A binder at this site on an ArsR/SmtB family transcription factor from Actinomycetaceae faced a mixed chemical problem: covering an exposed proline and leucine while satisfying the polar and charged side chains around them.

Target sequence: MTSPDVHREVAEFFKALGNESRLRLVQALIDSDRTVSELVEITGMSQPLVSQHLKVLRQIHLIASTRTGQTVTYSLDDHHVAHVVGDAFTHITDALADPRHSHDTQETS

Starting minibinder, 94 residues: SEEEEELEEDVKHLKEFIKDEFPDFKKMSKKEKKELVKILRKALIKNKGDLVKAAEEFIDLLGKKGVKNYKELKEAAKDFAETVVEERKAAAAQ

Predicted complex (target, then binder):
């Protein structure tokens, strides 16, 4: 029996993270579980857009939801998601602070 | 009016969706963005009361103008329009 195609699944995982709005949502979930209303407030996106992105992130297992009473709270699916995203942000933040890595000039003829 | 307010809300939502899902939107000229909004308004007016159908038509019109991969964008736009409608209904039921 052939194993699931792990490379394809990992590619879909990163494809979902290749959207700036979804990265903002995942980043907001690193330090705290949050409701849709809190994510709307943090990100400034409309509620329908936040809700749609959360649906995408849930379908690929980047985040989970938990119902407590009438409230739905979103969290990162596990510790590995937090590390991957957190490390990416740390790497980029460090690169932008280092003059050797900053290449913000474009030339046109 | 309520009809004008809903139209502007729909324009705002679908414009936000395109800005988010079509990265080259930010690279478009002011004239190109204005034309895109005209196409969007036309689709919404034509399909009054059916945001999902309006979103579909809007993306089809972008496909006619040469936007690549519009079929994937179309499915995402339909899903987004459904979410807008669902949340609008939930808010009205409160």
């Amino acid at each position: 029996m052939t194993s699931p195609d792990v490379h394809r699944e990992v590619a879909e995982f990163f494809k979902a993270l290749g959207n700036e709005s979804r990265l903002r949502l995942v980043q907001a979930l690193i330090d705290s579980d949050r409701t849709v209303s809190e994510l709307v407030e943090i990100t400034g996106m409309s509620q329908p857009l936040v809700s749609q992105h959360l649906k995408v992130l849930r379908q690929i297992h980047l985040i989970a939801s938990t119902r407590t009473g009438q409230t739905v709270t979103y969290s990162l699916d596990d510790h590995h998601v937090a590390h991957v995203v957190g490390d990416a942000f740390t790497h980029i933040t460090d690169a932008l602070a280092d003059p050797r890595h900053s290449h913000d000039t474009q030339e046109t003829s | 009016s309520e009809e004008e307010e809903e139209l502007e809300e729909d324009v705002k939502h679908l414009k936000e969706f395109i800005k988010d899902e079509f990265p080259d939107f930010k690279k478009m000229s002011k004239k190109e963005k204005k034309e895109l909004v005209k196409i969007l308004r036309k689709a919404l007016i034509k399909n009054k009361g059916d945001l999902v159908k309006a979103a579909e038509e809007f993306i089809d019109l972008l496909g006619k103008k040469g936007v690549k991969n519009y079929k994937e964008l179309k499915e995402a736009a339909k899903d987004f329009a459904e979410t807008v409608v669902e949340e609008r209904k939930a808010a009205a039921a409160q």

The binder laid helices 1 and 4 against target Pro48, Leu49 and their neighbors. Every structure and binding effect described here was computed by a predictive model, and none was measured. Each variant carried substitutions in the reference, meaning the best binder so far.

## Variant 1

In helix 4, p.Phe80Leu replaced a ring that rested on target Pro48 and Leu49. Applied to the reference, it was predicted to disfavor binding strongly. Leucine kept both contacts and reached target Gln52, but binder Thr83 lost its hydrogen bond to that glutamine. The broad ring may have supported the surrounding geometry better.

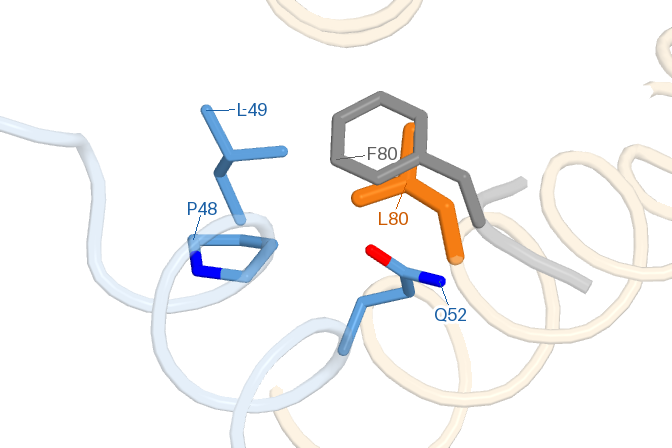
Binder p.Phe80Leu near target Pro48, Leu49 and Gln52, with the old side chain gray, the new one orange and target residues blue. The close-ups each come from a single predicted structure, whose polar contacts are dashed; the description keeps to bonds found in a majority of the models.

## Variant 2

The binder was changed by p.Thr83Lys in helix 4, where threonine touched target Pro48 and hydrogen-bonded to Gln52. Predicted binding was impaired. Lysine lay along target Pro48, Ser51, Gln52 and Lys55, and binder Asp79 gained a salt bridge to Lys55. However, binder Glu87 lost its hydrogen bond to target Ser51, and placing two lysines together was possibly costly.

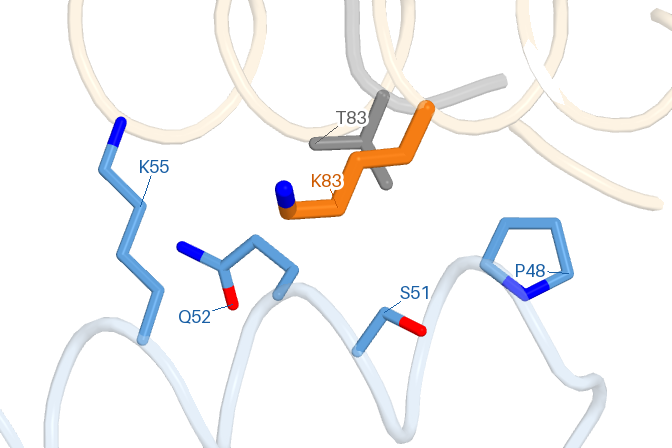
Binder p.Thr83Lys beside target Pro48, Ser51, Gln52 and Lys55.

## Variant 3

Before p.Asp20His/p.Asp79Thr/p.Thr83Leu, binder Asp20 in helix 1 hydrogen-bonded to target Ser21 and His53 and touched Leu49. Binder Asp79 grazed target Gln52, while Thr83 met target Pro48 and Gln52. The predicted outcome was a loss of affinity. The new histidine contacted target Met45 and Leu49, the threonine Gln52, and the leucine Ser51 and Gln52. Lost hydrogen bonds plausibly mattered, though no substitution was isolated.

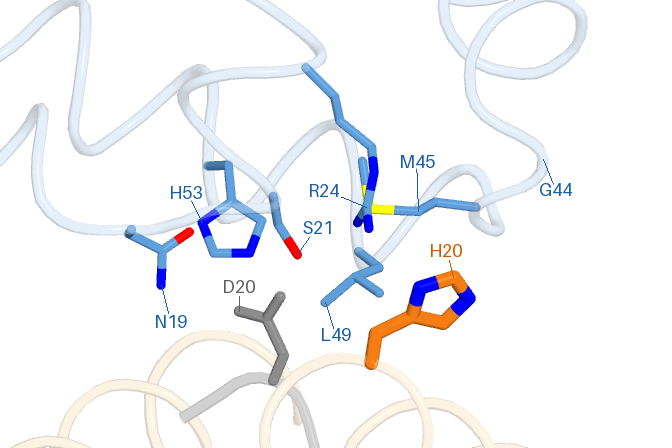
Binder p.Asp20His among target Ser21, Met45, Leu49 and His53.

## Variant 4

In helix 1, p.Glu16Asp shortened a glutamate that lay against target Ser46 and Leu49 and hydrogen-bonded to the serine's backbone and side chain. This disfavored modelled binding. Aspartate only brushed Leu49, although binder Asp20 gained a backbone hydrogen bond to target Asn19. With the charge unchanged, lost reach was the likely cause.

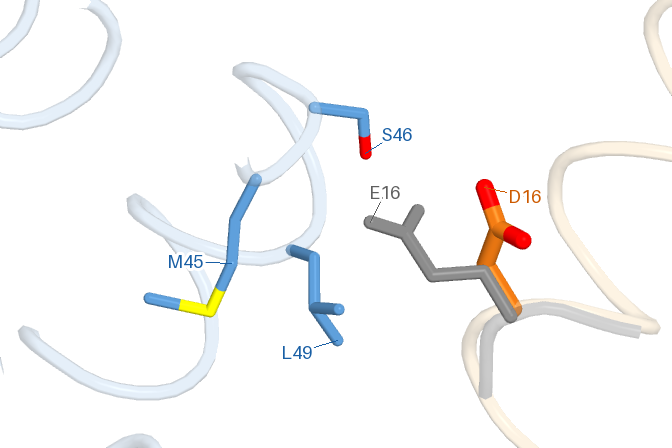
Binder p.Glu16Asp near target Met45, Ser46 and Leu49.

## Variant 5

The pair p.Asp20Leu/p.Phe80His replaced the aspartate bonded to target Ser21 and His53 and the ring covering target Pro48 and Leu49. Severe impairment of binding was predicted, and the binder could not be placed reliably. Either removing polarity at the first position or adding it at the second could have been responsible.

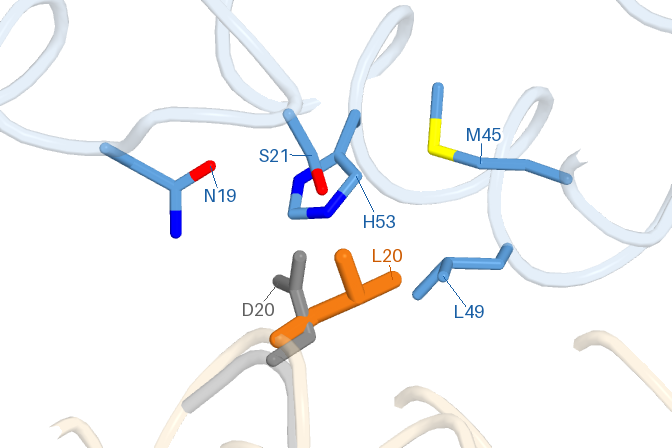
Binder p.Asp20Leu, overlaid on the earlier pose, near target Ser21, Leu49 and His53.

## Variant 6

For p.His13Tyr, at a helix 1 histidine touching target Pro48, the prediction was a gain of affinity. Tyrosine kept that contact and added target Ser46, suggesting that its larger ring covered more of the site. This variant became the reference.

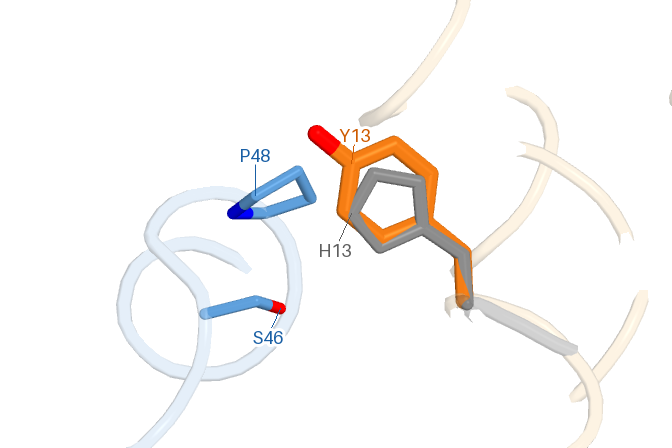
Binder p.His13Tyr beside target Ser46 and Pro48.

## Variant 7

Next came p.Asp20Ser/p.Asp79Glu. In this reference, binder Asp20 hydrogen-bonded to target Asn19, Ser21 and His53 and touched Leu49, while binder Asp79 skimmed target Gln52. The pair favored predicted binding and was carried forward. Serine retained the same partners, bonding to Asn19 through backbone, and glutamate still only skimmed Gln52. A small, neutral hydroxyl may have fitted more easily, but the credit could not be divided.

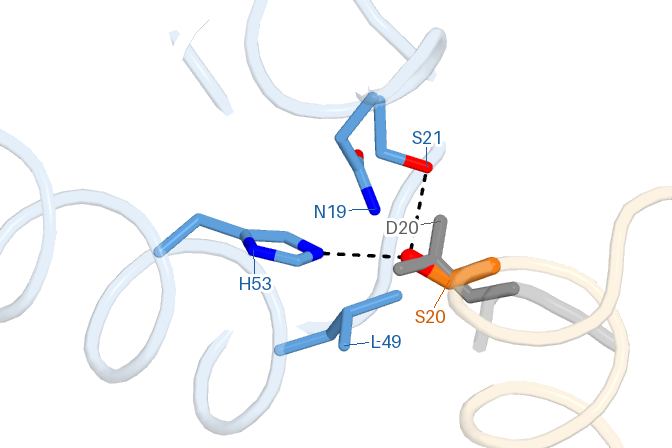
Binder p.Asp20Ser among target Asn19, Ser21, Leu49 and His53.

## Variant 8

The binder then received p.Leu51Ile/p.Thr83Ile/p.Glu87Gln. Its Leu51, in helix 3, had no lasting target contact. In helix 4, Thr83 hydrogen-bonded to target Gln52 and Lys55, Glu87 bonded to target Ser51, and both touched target Pro48. Computed binding was enhanced, and all three substitutions were kept.

Binder Ile83 nestled against target Pro48, Ser51 and Gln52, while Gln87 kept the glutamate's contacts and added target Gln47. Binder Ile51 still made no steady contact. Better helix 4 packing was a plausible explanation, although individual contributions remained unknown.

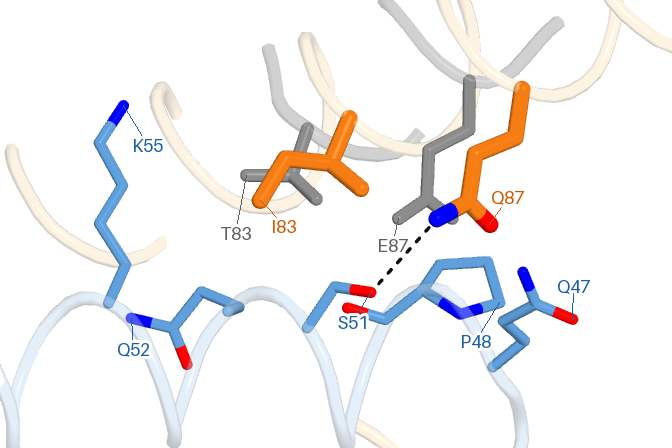
Binder p.Thr83Ile/p.Glu87Gln near target Gln47, Pro48, Ser51, Gln52 and Lys55.

## Variant 9

For p.Phe80Arg, replacing a ring that now covered target Pro48, Leu49 and Gln52, the predicted outcome was a large loss of affinity. No dependable complex emerged. Burying a charge against proline and leucine was probably unfavorable.

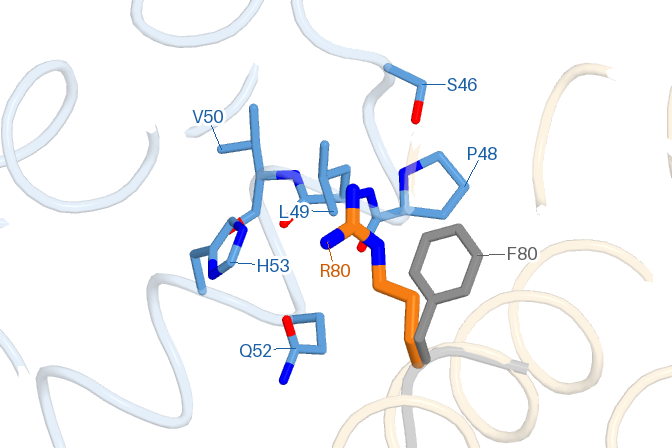
Binder p.Phe80Arg, overlaid on the earlier pose, near target Pro48, Leu49 and Gln52.

## Variant 10

In helix 4, p.Val84Leu enlarged a side chain resting on target Pro48. Applied to the reference, it disfavored computed binding. Leucine touched the same proline, so the contacts did not explain the result.

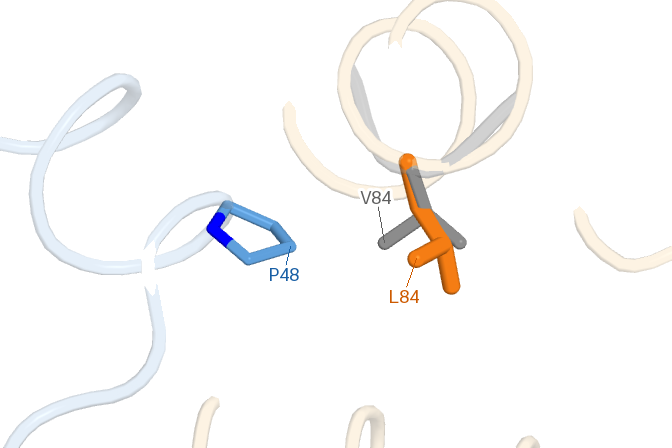
Binder p.Val84Leu beside target Pro48.

## Variant 11

The substitution p.Ser20Asn changed the serine hydrogen-bonded to target Asn19, Ser21 and His53. Predicted binding was greatly impaired, and the binder's placement became uncertain. Bulk alone seemed an insufficient reason, since the similarly sized aspartate had been accommodated; the amide's hydrogen-bonding pattern may have fitted poorly.

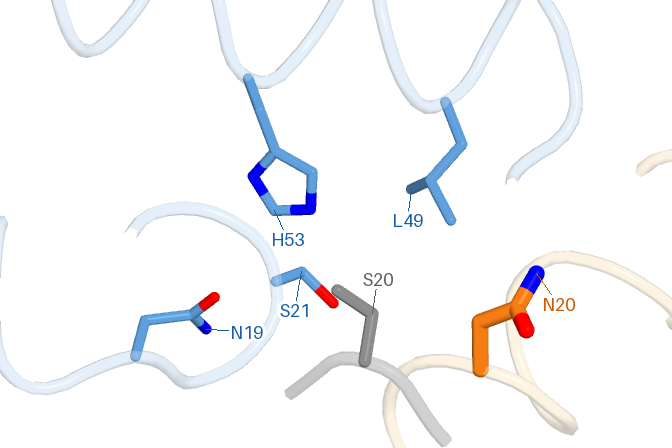
Binder p.Ser20Asn among target Asn19, Ser21, Leu49 and His53.

## Variant 12

With p.Tyr13Ser/p.Ser20Thr/p.Glu79Gln, the residues replaced were the tyrosine on target Ser46 and Pro48, the serine bonded to Asn19, Ser21 and His53, and a glutamate that by now formed a salt bridge with target Lys55. The prediction was a steep loss of affinity, without a trustworthy pose. The missing ring, added branch and removed charge could each have contributed.

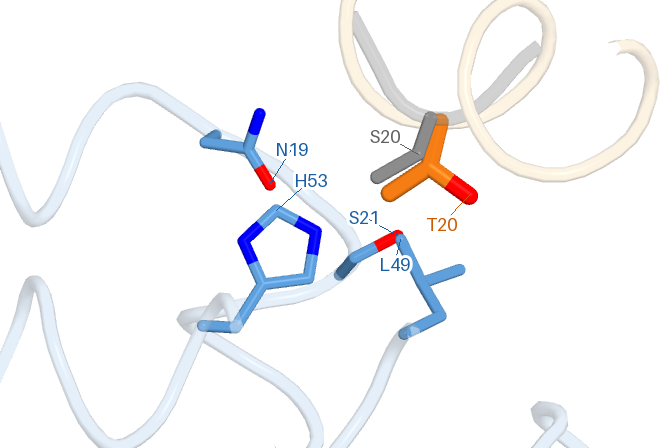
Binder p.Ser20Thr, overlaid on the earlier pose, near target Asn19, Ser21 and His53.

## Variant 13

The pair p.Glu79Ser/p.Phe80Met replaced the salt-bridge partner of target Lys55 and the ring over target Pro48, Leu49 and Gln52. It strongly disfavored modelled binding. Methionine kept the ring's partners, but serine scarcely reached Gln52 and Lys55, and binder Gln87 lost its contacts with target Pro48 and Ser51. Losing the charge, the rigid ring or both may have loosened helix 4's fit.

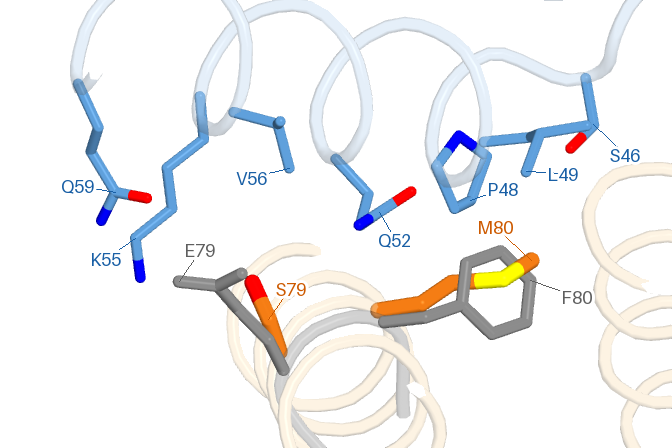
Binder p.Glu79Ser/p.Phe80Met near target Pro48, Leu49, Gln52 and Lys55.

## Variant 14

The binder was changed by p.Ala76Val, at a helix 4 alanine that grazed target Gln52. Essentially no net effect on binding was predicted, and the reference stood. Valine also only grazed Gln52, consistent with a peripheral position.

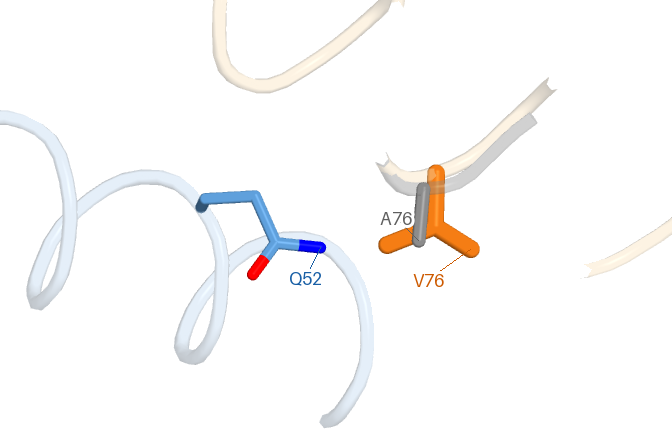
Binder p.Ala76Val beside target Gln52.

## Variant 15

For p.Phe17Tyr, at a helix 1 ring in faint contact with target Leu49 and Gln52, the predicted outcome was reduced affinity. Tyrosine made the same marginal contacts, which left the cost of its hydroxyl unexplained.

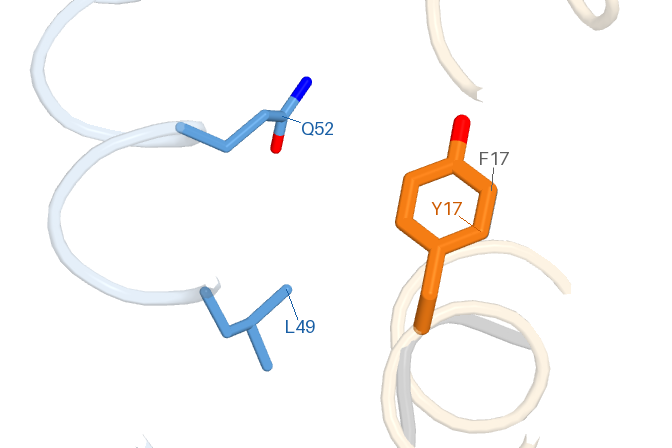
Binder p.Phe17Tyr near target Leu49 and Gln52.

## Variant 16

In helix 1, p.Glu21Pro replaced the glutamate salt-bridged to target Arg22. It was predicted to disfavor binding heavily, and no reliable arrangement was found. Proline lacks both the charge and a backbone amide hydrogen, so it may have distorted the helix as well as removing the bridge.

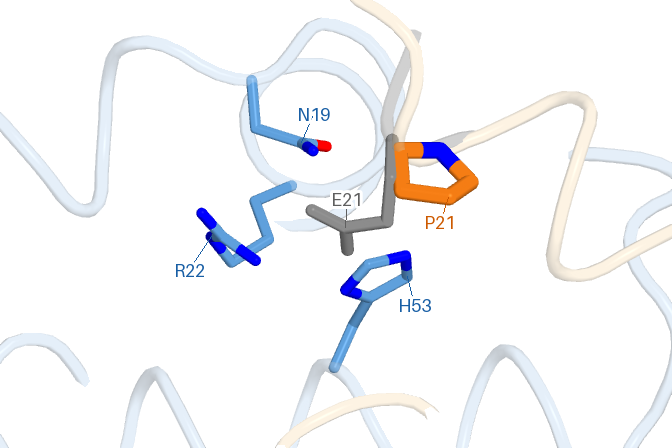
Binder p.Glu21Pro, overlaid on the earlier pose, near target Asn19, Arg22 and His53.

## Variant 17

The combination p.Glu16Thr/p.Ser20Leu/p.Ala76Phe changed the glutamate bonded to target Ser46, the serine bonded to Asn19, Ser21 and His53, and the alanine near Gln52. Major impairment of predicted binding followed, with the docking unresolved. Disrupted hydrogen bonding along helix 1 was a reasonable suspect, though the added ring could not be excluded.

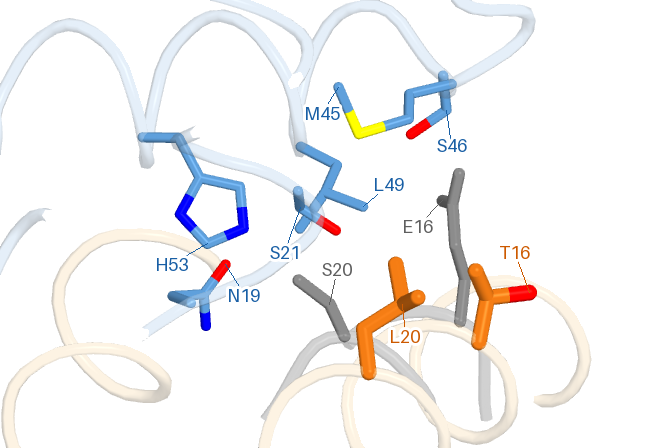
Binder p.Glu16Thr/p.Ser20Leu, overlaid on the earlier pose, near target Ser21, Ser46, Leu49 and His53.

## What the predictions favored

Variant 8 was the best design, with far better predicted binding than the start and a confidently modelled interface. It carried p.His13Tyr/p.Asp20Ser/p.Leu51Ile/p.Asp79Glu/p.Thr83Ile/p.Glu87Gln.

Final sequence: SEEEEELEEDVKYLKEFIKSEFPDFKKMSKKEKKELVKILRKALIKNKGDIVKAAEEFIDLLGKKGVKNYKELKEAAKEFAEIVVEQRKAAAAQ

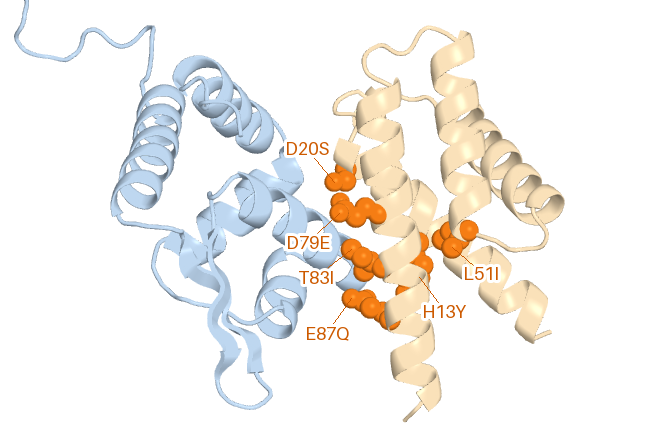
The final complex, with the target pale blue, the binder pale orange and side chains that differ from the start as orange spheres.

The predictions favored a close-fitting cover over target Pro48 and Leu49, built from aromatic rings at binder positions 13 and 80 and compact, branched hydrophobic residues at 83 and 84. Around it, they favored precise polar partners: a long glutamate at 16 for target Ser46, a small serine at 20 for target Asn19, Ser21 and His53, and glutamine at 87 for target Ser51. Binder Glu21, Glu72 and Glu79 paired with target Arg22, Lys15 and Lys55, respectively. The choices at binder positions 20, 79, 83 and 87 had been gained only in combinations.

The binder changes to avoid, by these predictions, were losing the ring at 80, shortening 16, enlarging 84, and introducing tyrosine at 17, asparagine at 20, proline at 21 or lysine at 83.